Target, a DUF937 domain-containing protein from Acetobacter: MSEFFQNILGKVGSVLGVDAQNAIQQQVQTWLQPQNVQALLDKADQAGLGDKVRSWVSQSGNLPVTPDEIHDILGSGAVHDLVERTGLPADSVLSALAHFLPAAVNAKTPDGVLPATPEKSA

Starting binder, a nanobody (VHH), numbered sequentially along its chain: QVQLVESGGGLAKPGGSLRLSCVATGTFSDYNAMGWYRQAPGKDRELVAEIYRNGVTYYADSVKGRFTISRDDAKNAVYLQMSDLKSEDTAVYYCNIDVPGDPSNPFDSEDYWGQGTRVTVSS

The two are predicted to dock like this:
């Protein structure tokens, strides 16, 4: 886990218990597999929030996101998964994700490139 | 598949109340959430309130303390009690159910939508 991601978890950890923090961290890492990142972008585009998610991929700085916007980007399934795993209120889960997700996406795309299979040559 | 029918919309005065109802018909064995979204003229559709399968609720900041979501699983119904209505609550309200697809991918889900019920708040 990168030092940047650990620093973000430290800030959220002051609001959440350690077990909930670890559960969110592990689940976010599972979500950010290459096959899922494109689905995340597609959902964000459908919600009109694609520019925010693309800013997280770029090197130029992450646009901030609200808990409501995180819900629109992730959908009810992802929120439900974390609510069940953590036992936290939905507001707490969404607030944590608003802080974690931009940094986690940025950390998974260190050169501004999505984690995907290499482009094949003709 | 799943069909959703909303009712209970209409005209209200500021400070008034309405209760929206939505009944899901068709076959589904599992869901992530049932909820209410709204779309005002010229705006994007936004989440109003949602109840997850485990009973946890979520409310948009703009409606906290004024709206209450509830459900009746025996009837496959979800309800939105709206109180202290404001002109900014004027919108078409849509019932939604989010049904999971592949359990290994939380983004793999399908949303079902009703046709909408109009709420107008004016003096």
């Amino acid at each position: 886990m990168s030092e940047f991601f650990q620093n973000i978890l430290g800030k959220v950890g002051s609001v959440l218990g350690v077990d909930a923090q670890n559960a969110i961290q592990q689940q976010v890492q599972t979500w950010l597999q290459p096959q899922n990142v494109q689905a995340l972008l597609d959902k964000a585009d459908q919600a009109g929030l694609g520019d925010k998610v693309r800013s997280w991929v770029s090197q130029s700085g992450n646009l901030p996101v609200t808990p409501d916007e995180i819900h629109d980007i992730l959908g009810s399934g992802a929120v439900h998964d974390l609510v069940e795993r953590t036992g936290l209120p939905a507001d707490s889960v969404l607030s944590a994700l608003a802080h974690f997700l931009p940094a986690a996406v940025n950390a998974k795309t260190p050169d501004g490139v999505l984690p995907a299979t290499p482009e094949k040559s003709a | 598949q799943v069909q959703l029918v909303e009712s209970g919309g209409g005209l209200a005065k500021p400070g008034g109340s309405l209760r929206l109802s939505c009944v899901a018909t068709g076959t589904f064995s599992d869901y992530n959430a049932m909820g209410w979204y709204r779309q005002a003229p010229g705006k994007d559709r936004e989440l109003v309130a949602e109840i997850y399968r485990n009973g946890v609720t979520y409310y948009a900041d703009s409606v906290k303390g004024r709206f209450t979501i509830s459900r009746d699983d025996a009837k496959n119904a979800v309800y939105l009690q709206m109180s202290d209505l404001k002109s900014e609550d004027t919108a078409v309200y849509y019932c939604n159910i989010d049904v999971p697809g592949d359990p290994s991918n939380p983004f793999d889900s399908e949303d079902y939508w009703g046709q909408g019920t109009r709420v107008t708040v004016s003096s």

The target site is mostly helical and includes W31 to K43, H71 to E84, and A90 to L94. Initially, the binder's CDR3 meets the W31 region and target L74 to A78, CDR1 meets target G77 and H80, and CDR2 spreads from target D68 to L94. Binder framework residues L47 and K64 reach target H71 and D91, respectively. All structures are models, and every binding outcome is predicted from them rather than measured.

## Round 1

N54D and Y58V, both in CDR2, sharply reduce predicted binding. In the parent sequence, Y58 hydrogen-bonds to target D68 and lies against A90, D91 and L94, while N54 grazes target H80, V83 and E84. The variant has no reliable pose. Valine may be too short, and aspartate may repel target E84.

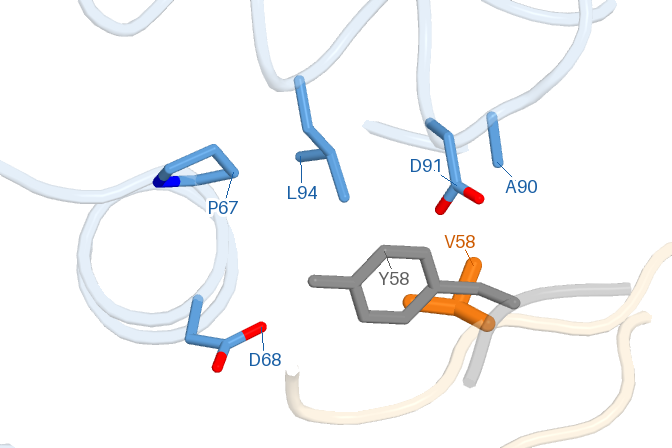
Y58V near target D68, A90, D91 and L94, with the old side chain gray, the new one orange and target residues blue. Each close-up shows one of several predicted models, with close polar atoms joined by dashes; the description keeps to bonds found in a majority of the models.

## Round 2

With N32F in CDR1 and the adjacent A33F, the design scores far below the parent sequence. N32 contacts target G77 and hydrogen-bonds to H80, and A33 just brushes target S76. No dependable complex emerges, perhaps because two aromatic rings crowd this helix.

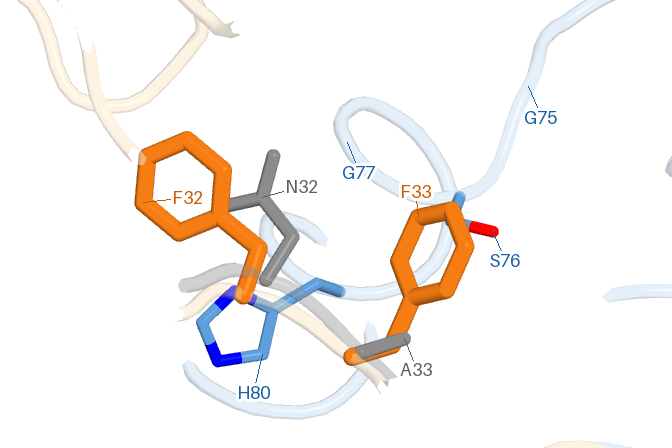
N32F and A33F overlaid on the parent pose, near target S76, G77 and H80.

## Round 3

E50K and Y52R in CDR2 greatly reduce predicted binding. E50 hydrogen-bonds to target H71 and S76, and Y52 rests on target V79 and H80. Long cations plausibly substitute poorly for a hydrogen-bond acceptor and a ring, although the variant's placement is too uncertain to tell.

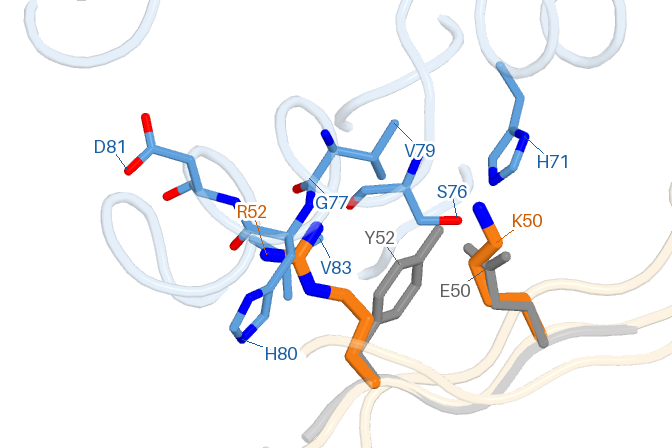
E50K and Y52R overlaid on the parent pose, near target H71, S76, V79 and H80.

## Round 4

The pair A33V and N54H scores below the parent sequence. Valine now sits firmly against target S76, histidine against target V83 and E84, and binder P106 reaches target N36. These added contacts do not explain the decline.

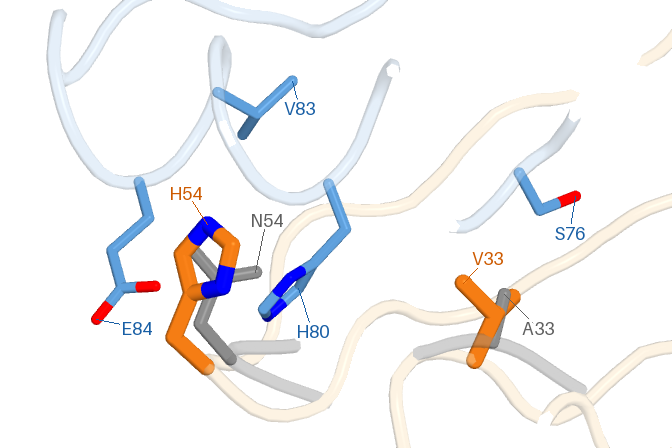
A33V and N54H near target S76, H80, V83 and E84.

## Round 5

Predicted binding falls steeply with A33M and the CDR3 mutation S109Y. A33 hardly meets target S76, and S109 has no lasting target contact. Both replacements add bulk that may not fit, but no reliable pose is available to show this.

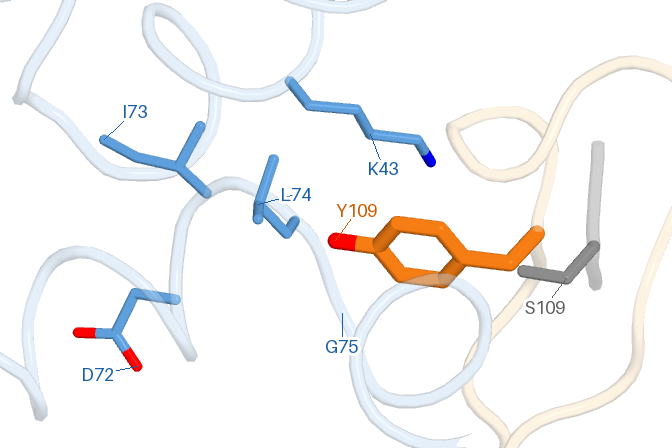
S109Y near target K43 and D72 to G75.

## Round 6

A33G with V56R in CDR2 reduces predicted binding. Glycine, like alanine, only skims target S76. Arginine keeps valine's contact with target V83 but trades A90 for a backbone hydrogen bond to G87. Binder Y52 and N32 gain contacts, yet N32 loses target H80 and E50 loses its packing on target H71, which may outweigh the gains.

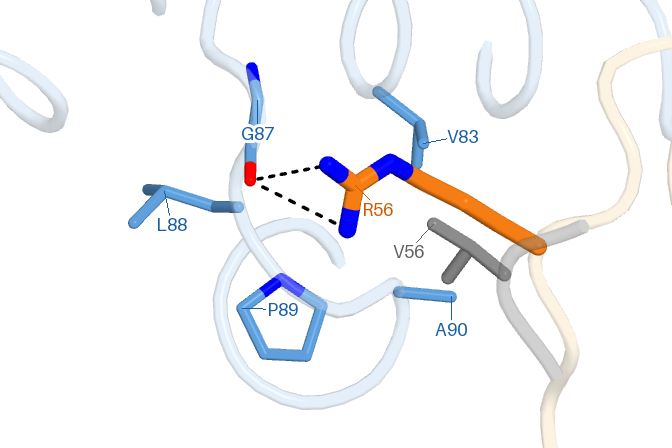
V56R near target V83, G87 and A90.

## Round 7

Y52T and N54H score far below the parent sequence, with no credible pose. Threonine probably cannot cover target V79 and H80 as tyrosine does. N54H was part of a milder decline in round 4, which casts suspicion on Y52T without isolating it.

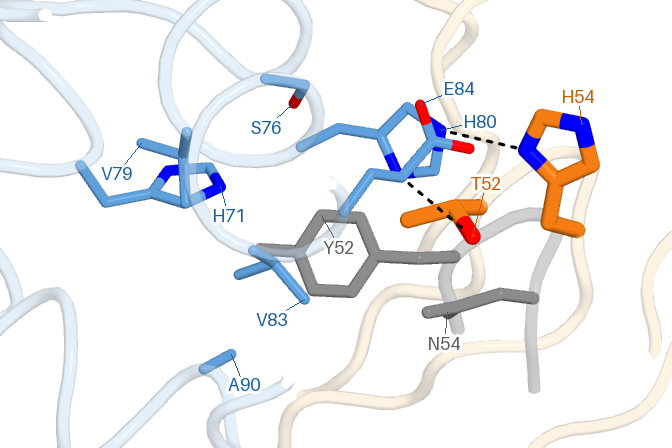
Y52T and N54H near target V79, H80, V83 and E84.

## Round 8

Combining N32V with F107W in CDR3 strongly reduces predicted binding. F107 lies among target W31, N36, L40, K43, L74 and A78, a largely nonpolar patch. Tryptophan needs more room there, and valine cannot make N32's side-chain hydrogen bond to target H80. Without a trustworthy pose, either could be responsible.

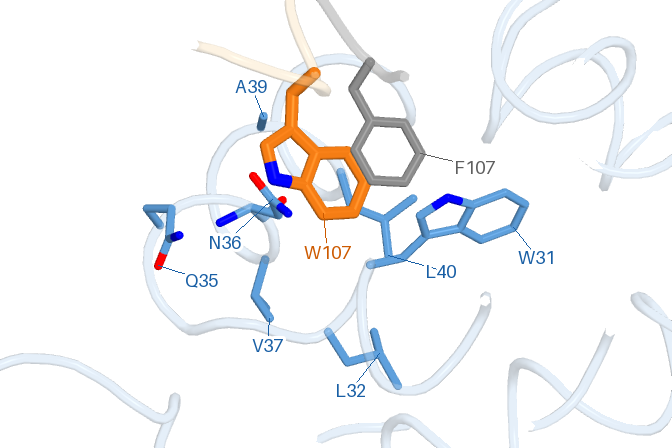
F107W overlaid on the parent pose, near target W31, N36, A39 and L40.

## Round 9

N32S and Y58V leave predicted binding greatly reduced and the pose unresolved. Both shorten side chains that reach the target, at H80 and around L94 respectively. The recurrence of Y58V from round 1 suggests that valine suits this position poorly.

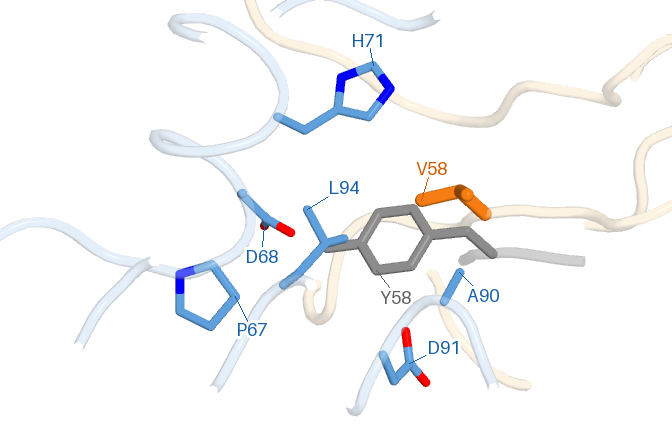
Y58V near target D68, H71, A90, D91 and L94.

## Round 10

A variant carrying Y58E and the CDR3 mutation D98R scores far below the parent sequence. It has no convincing pose. Glutamate would bring negative charge near target D68 and D91, while arginine would add length and reverse the charge where D98 meets target S76.

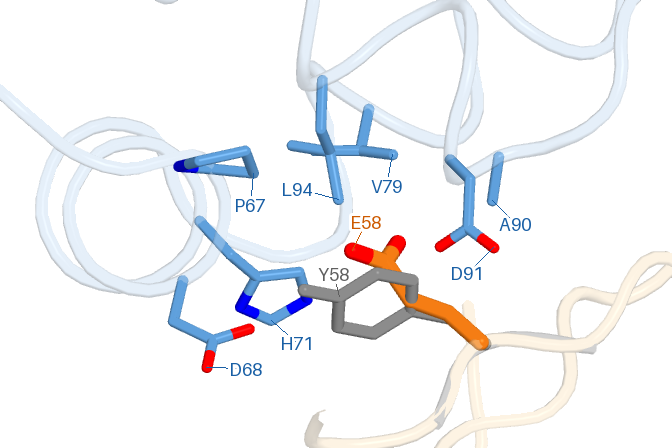
Y58E overlaid on the parent pose, near target D68, A90, D91 and L94.

## Round 11

Predicted binding is reduced by N54K with P106D in CDR3. Lysine forms a salt bridge with target E84. Aspartate replaces proline's packing on target W31 with hydrogen bonds to Q27 and W31, but sits close to target D81. That repulsion, and binder V56's lost contact with target A90, may outweigh the new bonds.

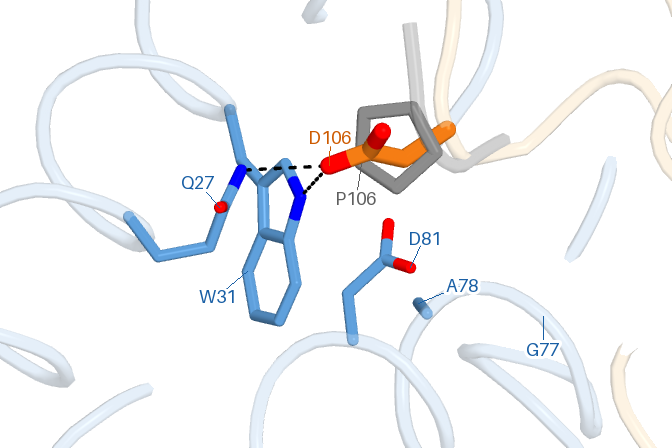
P106D near target Q27, W31 and D81.

## Round 12

T57P in CDR2 and P106M improve predicted binding, and both enter the parent sequence. Methionine extends the contact with target W31 to T30 and N36. P57, like threonine, only grazes target A90, but may stiffen the backbone. Nearby, binder Y58 gains target H71, and the backbone of binder D61 hydrogen-bonds to target D68. Binder N32 trades target H80 for S76, and V56 loses target A90. Neither mutation can be credited alone.

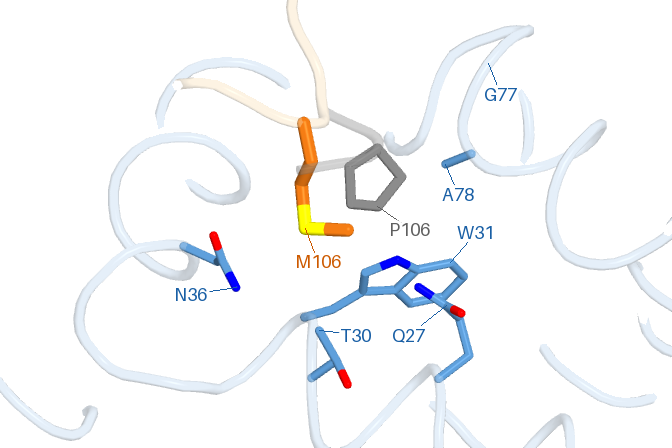
P106M near target T30, W31 and N36.

## Round 13

E50D and Y58T score far below the new parent sequence and yield no reliable pose. Aspartate keeps the charge but may fall short of target H71 and S76. Threonine, branched and short like valine, probably cannot reproduce tyrosine's reach to target D68, H71 and L94.

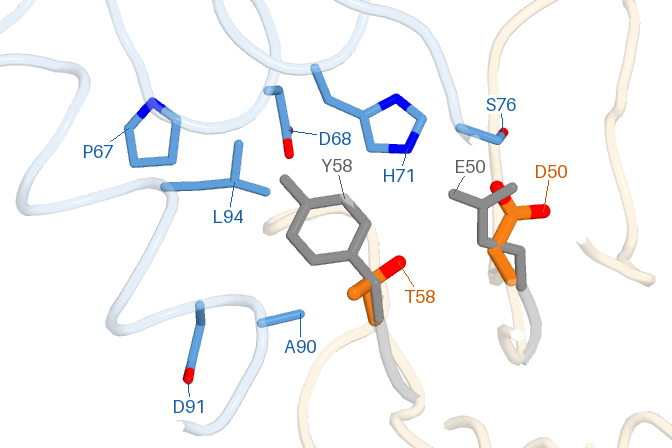
E50D and Y58T overlaid on the parent pose, near target D68, H71, S76 and L94.

## Round 14

With R53S and Y58L in CDR2, predicted binding is improved, and both are carried forward. Serine hydrogen-bonds to target H80, which arginine only brushed. Leucine lies against target A90, D91 and L94, while the bonds from binder Y58 and D61 to target D68 disappear. Those bonds thus seem dispensable when nonpolar packing remains, although serine may supply the gain.

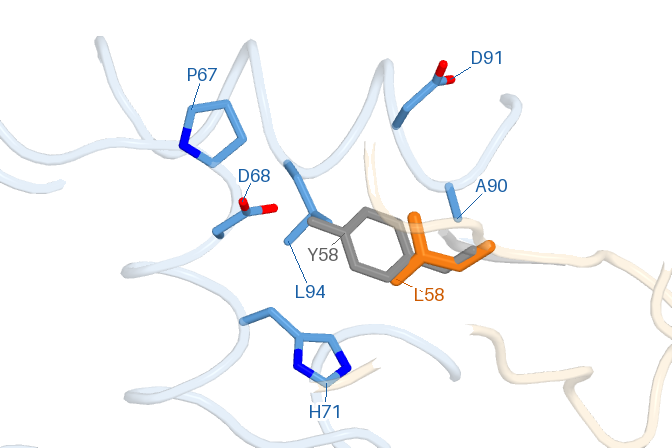
Y58L near target D68, A90, D91 and L94.

## Round 15

N54S with L58V markedly reduces predicted binding. Serine hydrogen-bonds to target H80 and E84, where asparagine packed on E84, but binder S53 loses its own bond to H80. Valine retains target A90 and loses D91 and L94, supporting the inference that position 58 needs more reach.

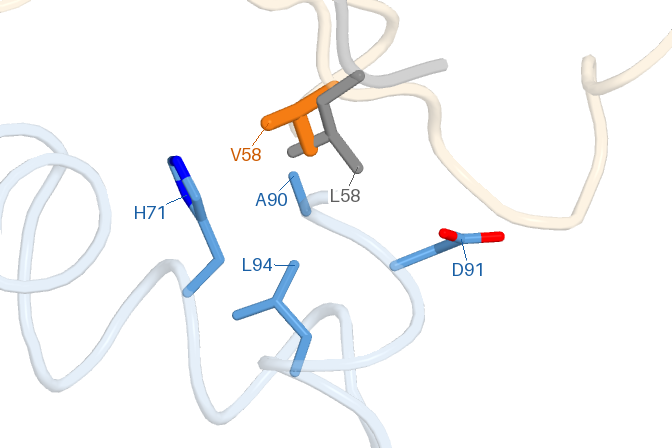
L58V near target A90, D91 and L94.

## Round 16

The CDR3 mutations D98Q and F107Y score below the parent sequence. Glutamine stays on target S76 and adds a hydrogen bond to the G77 backbone. Tyrosine gains target N36 but loses L40, while binder M106 loses N36. The hydroxyl may suit this nonpolar patch poorly.

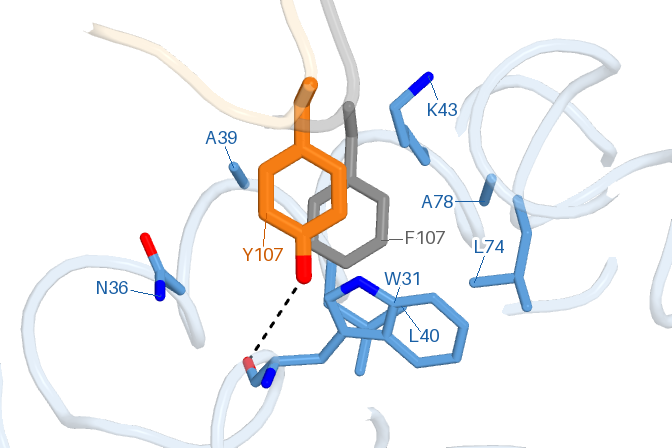
F107Y near target W31, N36, L40 and K43.

## Round 17

Predicted binding is reduced with N32S and D98H. Position 32 shifts from target G77 to H80, and histidine keeps target S76 while adding a backbone hydrogen bond to G77. Binder Y52 loses target S76, and N54 loses target E84. As in round 16, the bond to G77 brings no net benefit.

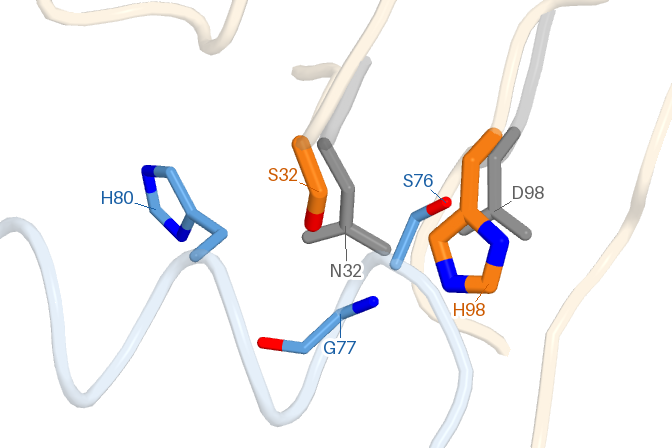
N32S and D98H near target S76, G77 and H80.

## Round 18

M106P and F107W score above the parent sequence and are retained. The restored proline keeps target W31 and N36 but gives up T30. Tryptophan preserves phenylalanine's contacts with target W31, A39, L40 and K43, adds L74 and A78, and hydrogen-bonds to the N36 backbone. Binder N32 regains its bond to target H80. The indole seems to fill the patch better, so the decline in round 8 may reflect N32V or the different parent.

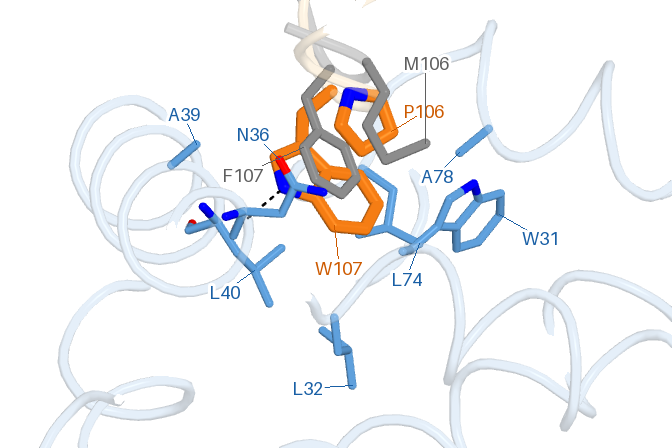
M106P and F107W near target W31, N36, L40, L74 and A78.

## Final design and target preferences

The best design carries R53S, T57P, Y58L and F107W, has a confidently modeled interface, and scores far above the starting binder.

Final sequence: QVQLVESGGGLAKPGGSLRLSCVATGTFSDYNAMGWYRQAPGKDRELVAEIYSNGVPLYADSVKGRFTISRDDAKNAVYLQMSDLKSEDTAVYYCNIDVPGDPSNPWDSEDYWGQGTRVTVSS

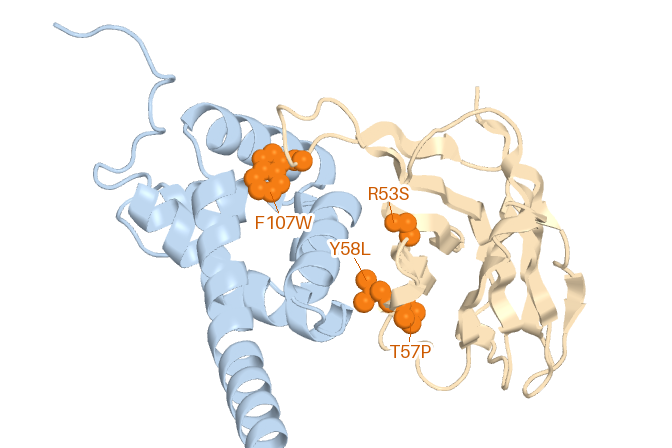
The final complex, with the target pale blue, the binder pale orange and side chains that differ from the start as orange spheres.

Because mutations come in pairs, individual preferences are inferences. The predictions favor a large aromatic at binder position 107, particularly tryptophan, for the patch between target W31, L40 and L74, with nonpolar proline or methionine at 106. At 58, they favor leucine or tyrosine, long enough to reach target L94, and proline is accommodated at 57.

Along the central target helix, they favor keeping binder E50 for H71 and S76, Y52 for V79 and H80, and polar N32 and S53 for H80. Binder N54, V56 and D98 remain against target E84, V83 and S76, respectively, with framework L47 on target H71 and K64 paired with target D91.

The predictions disfavor valine or threonine at binder position 58, replacement of A33, and acidic side chains near target D68, D81, E84 or D91. Added hydrogen bonds and salt bridges do not reliably help when existing packing is lost.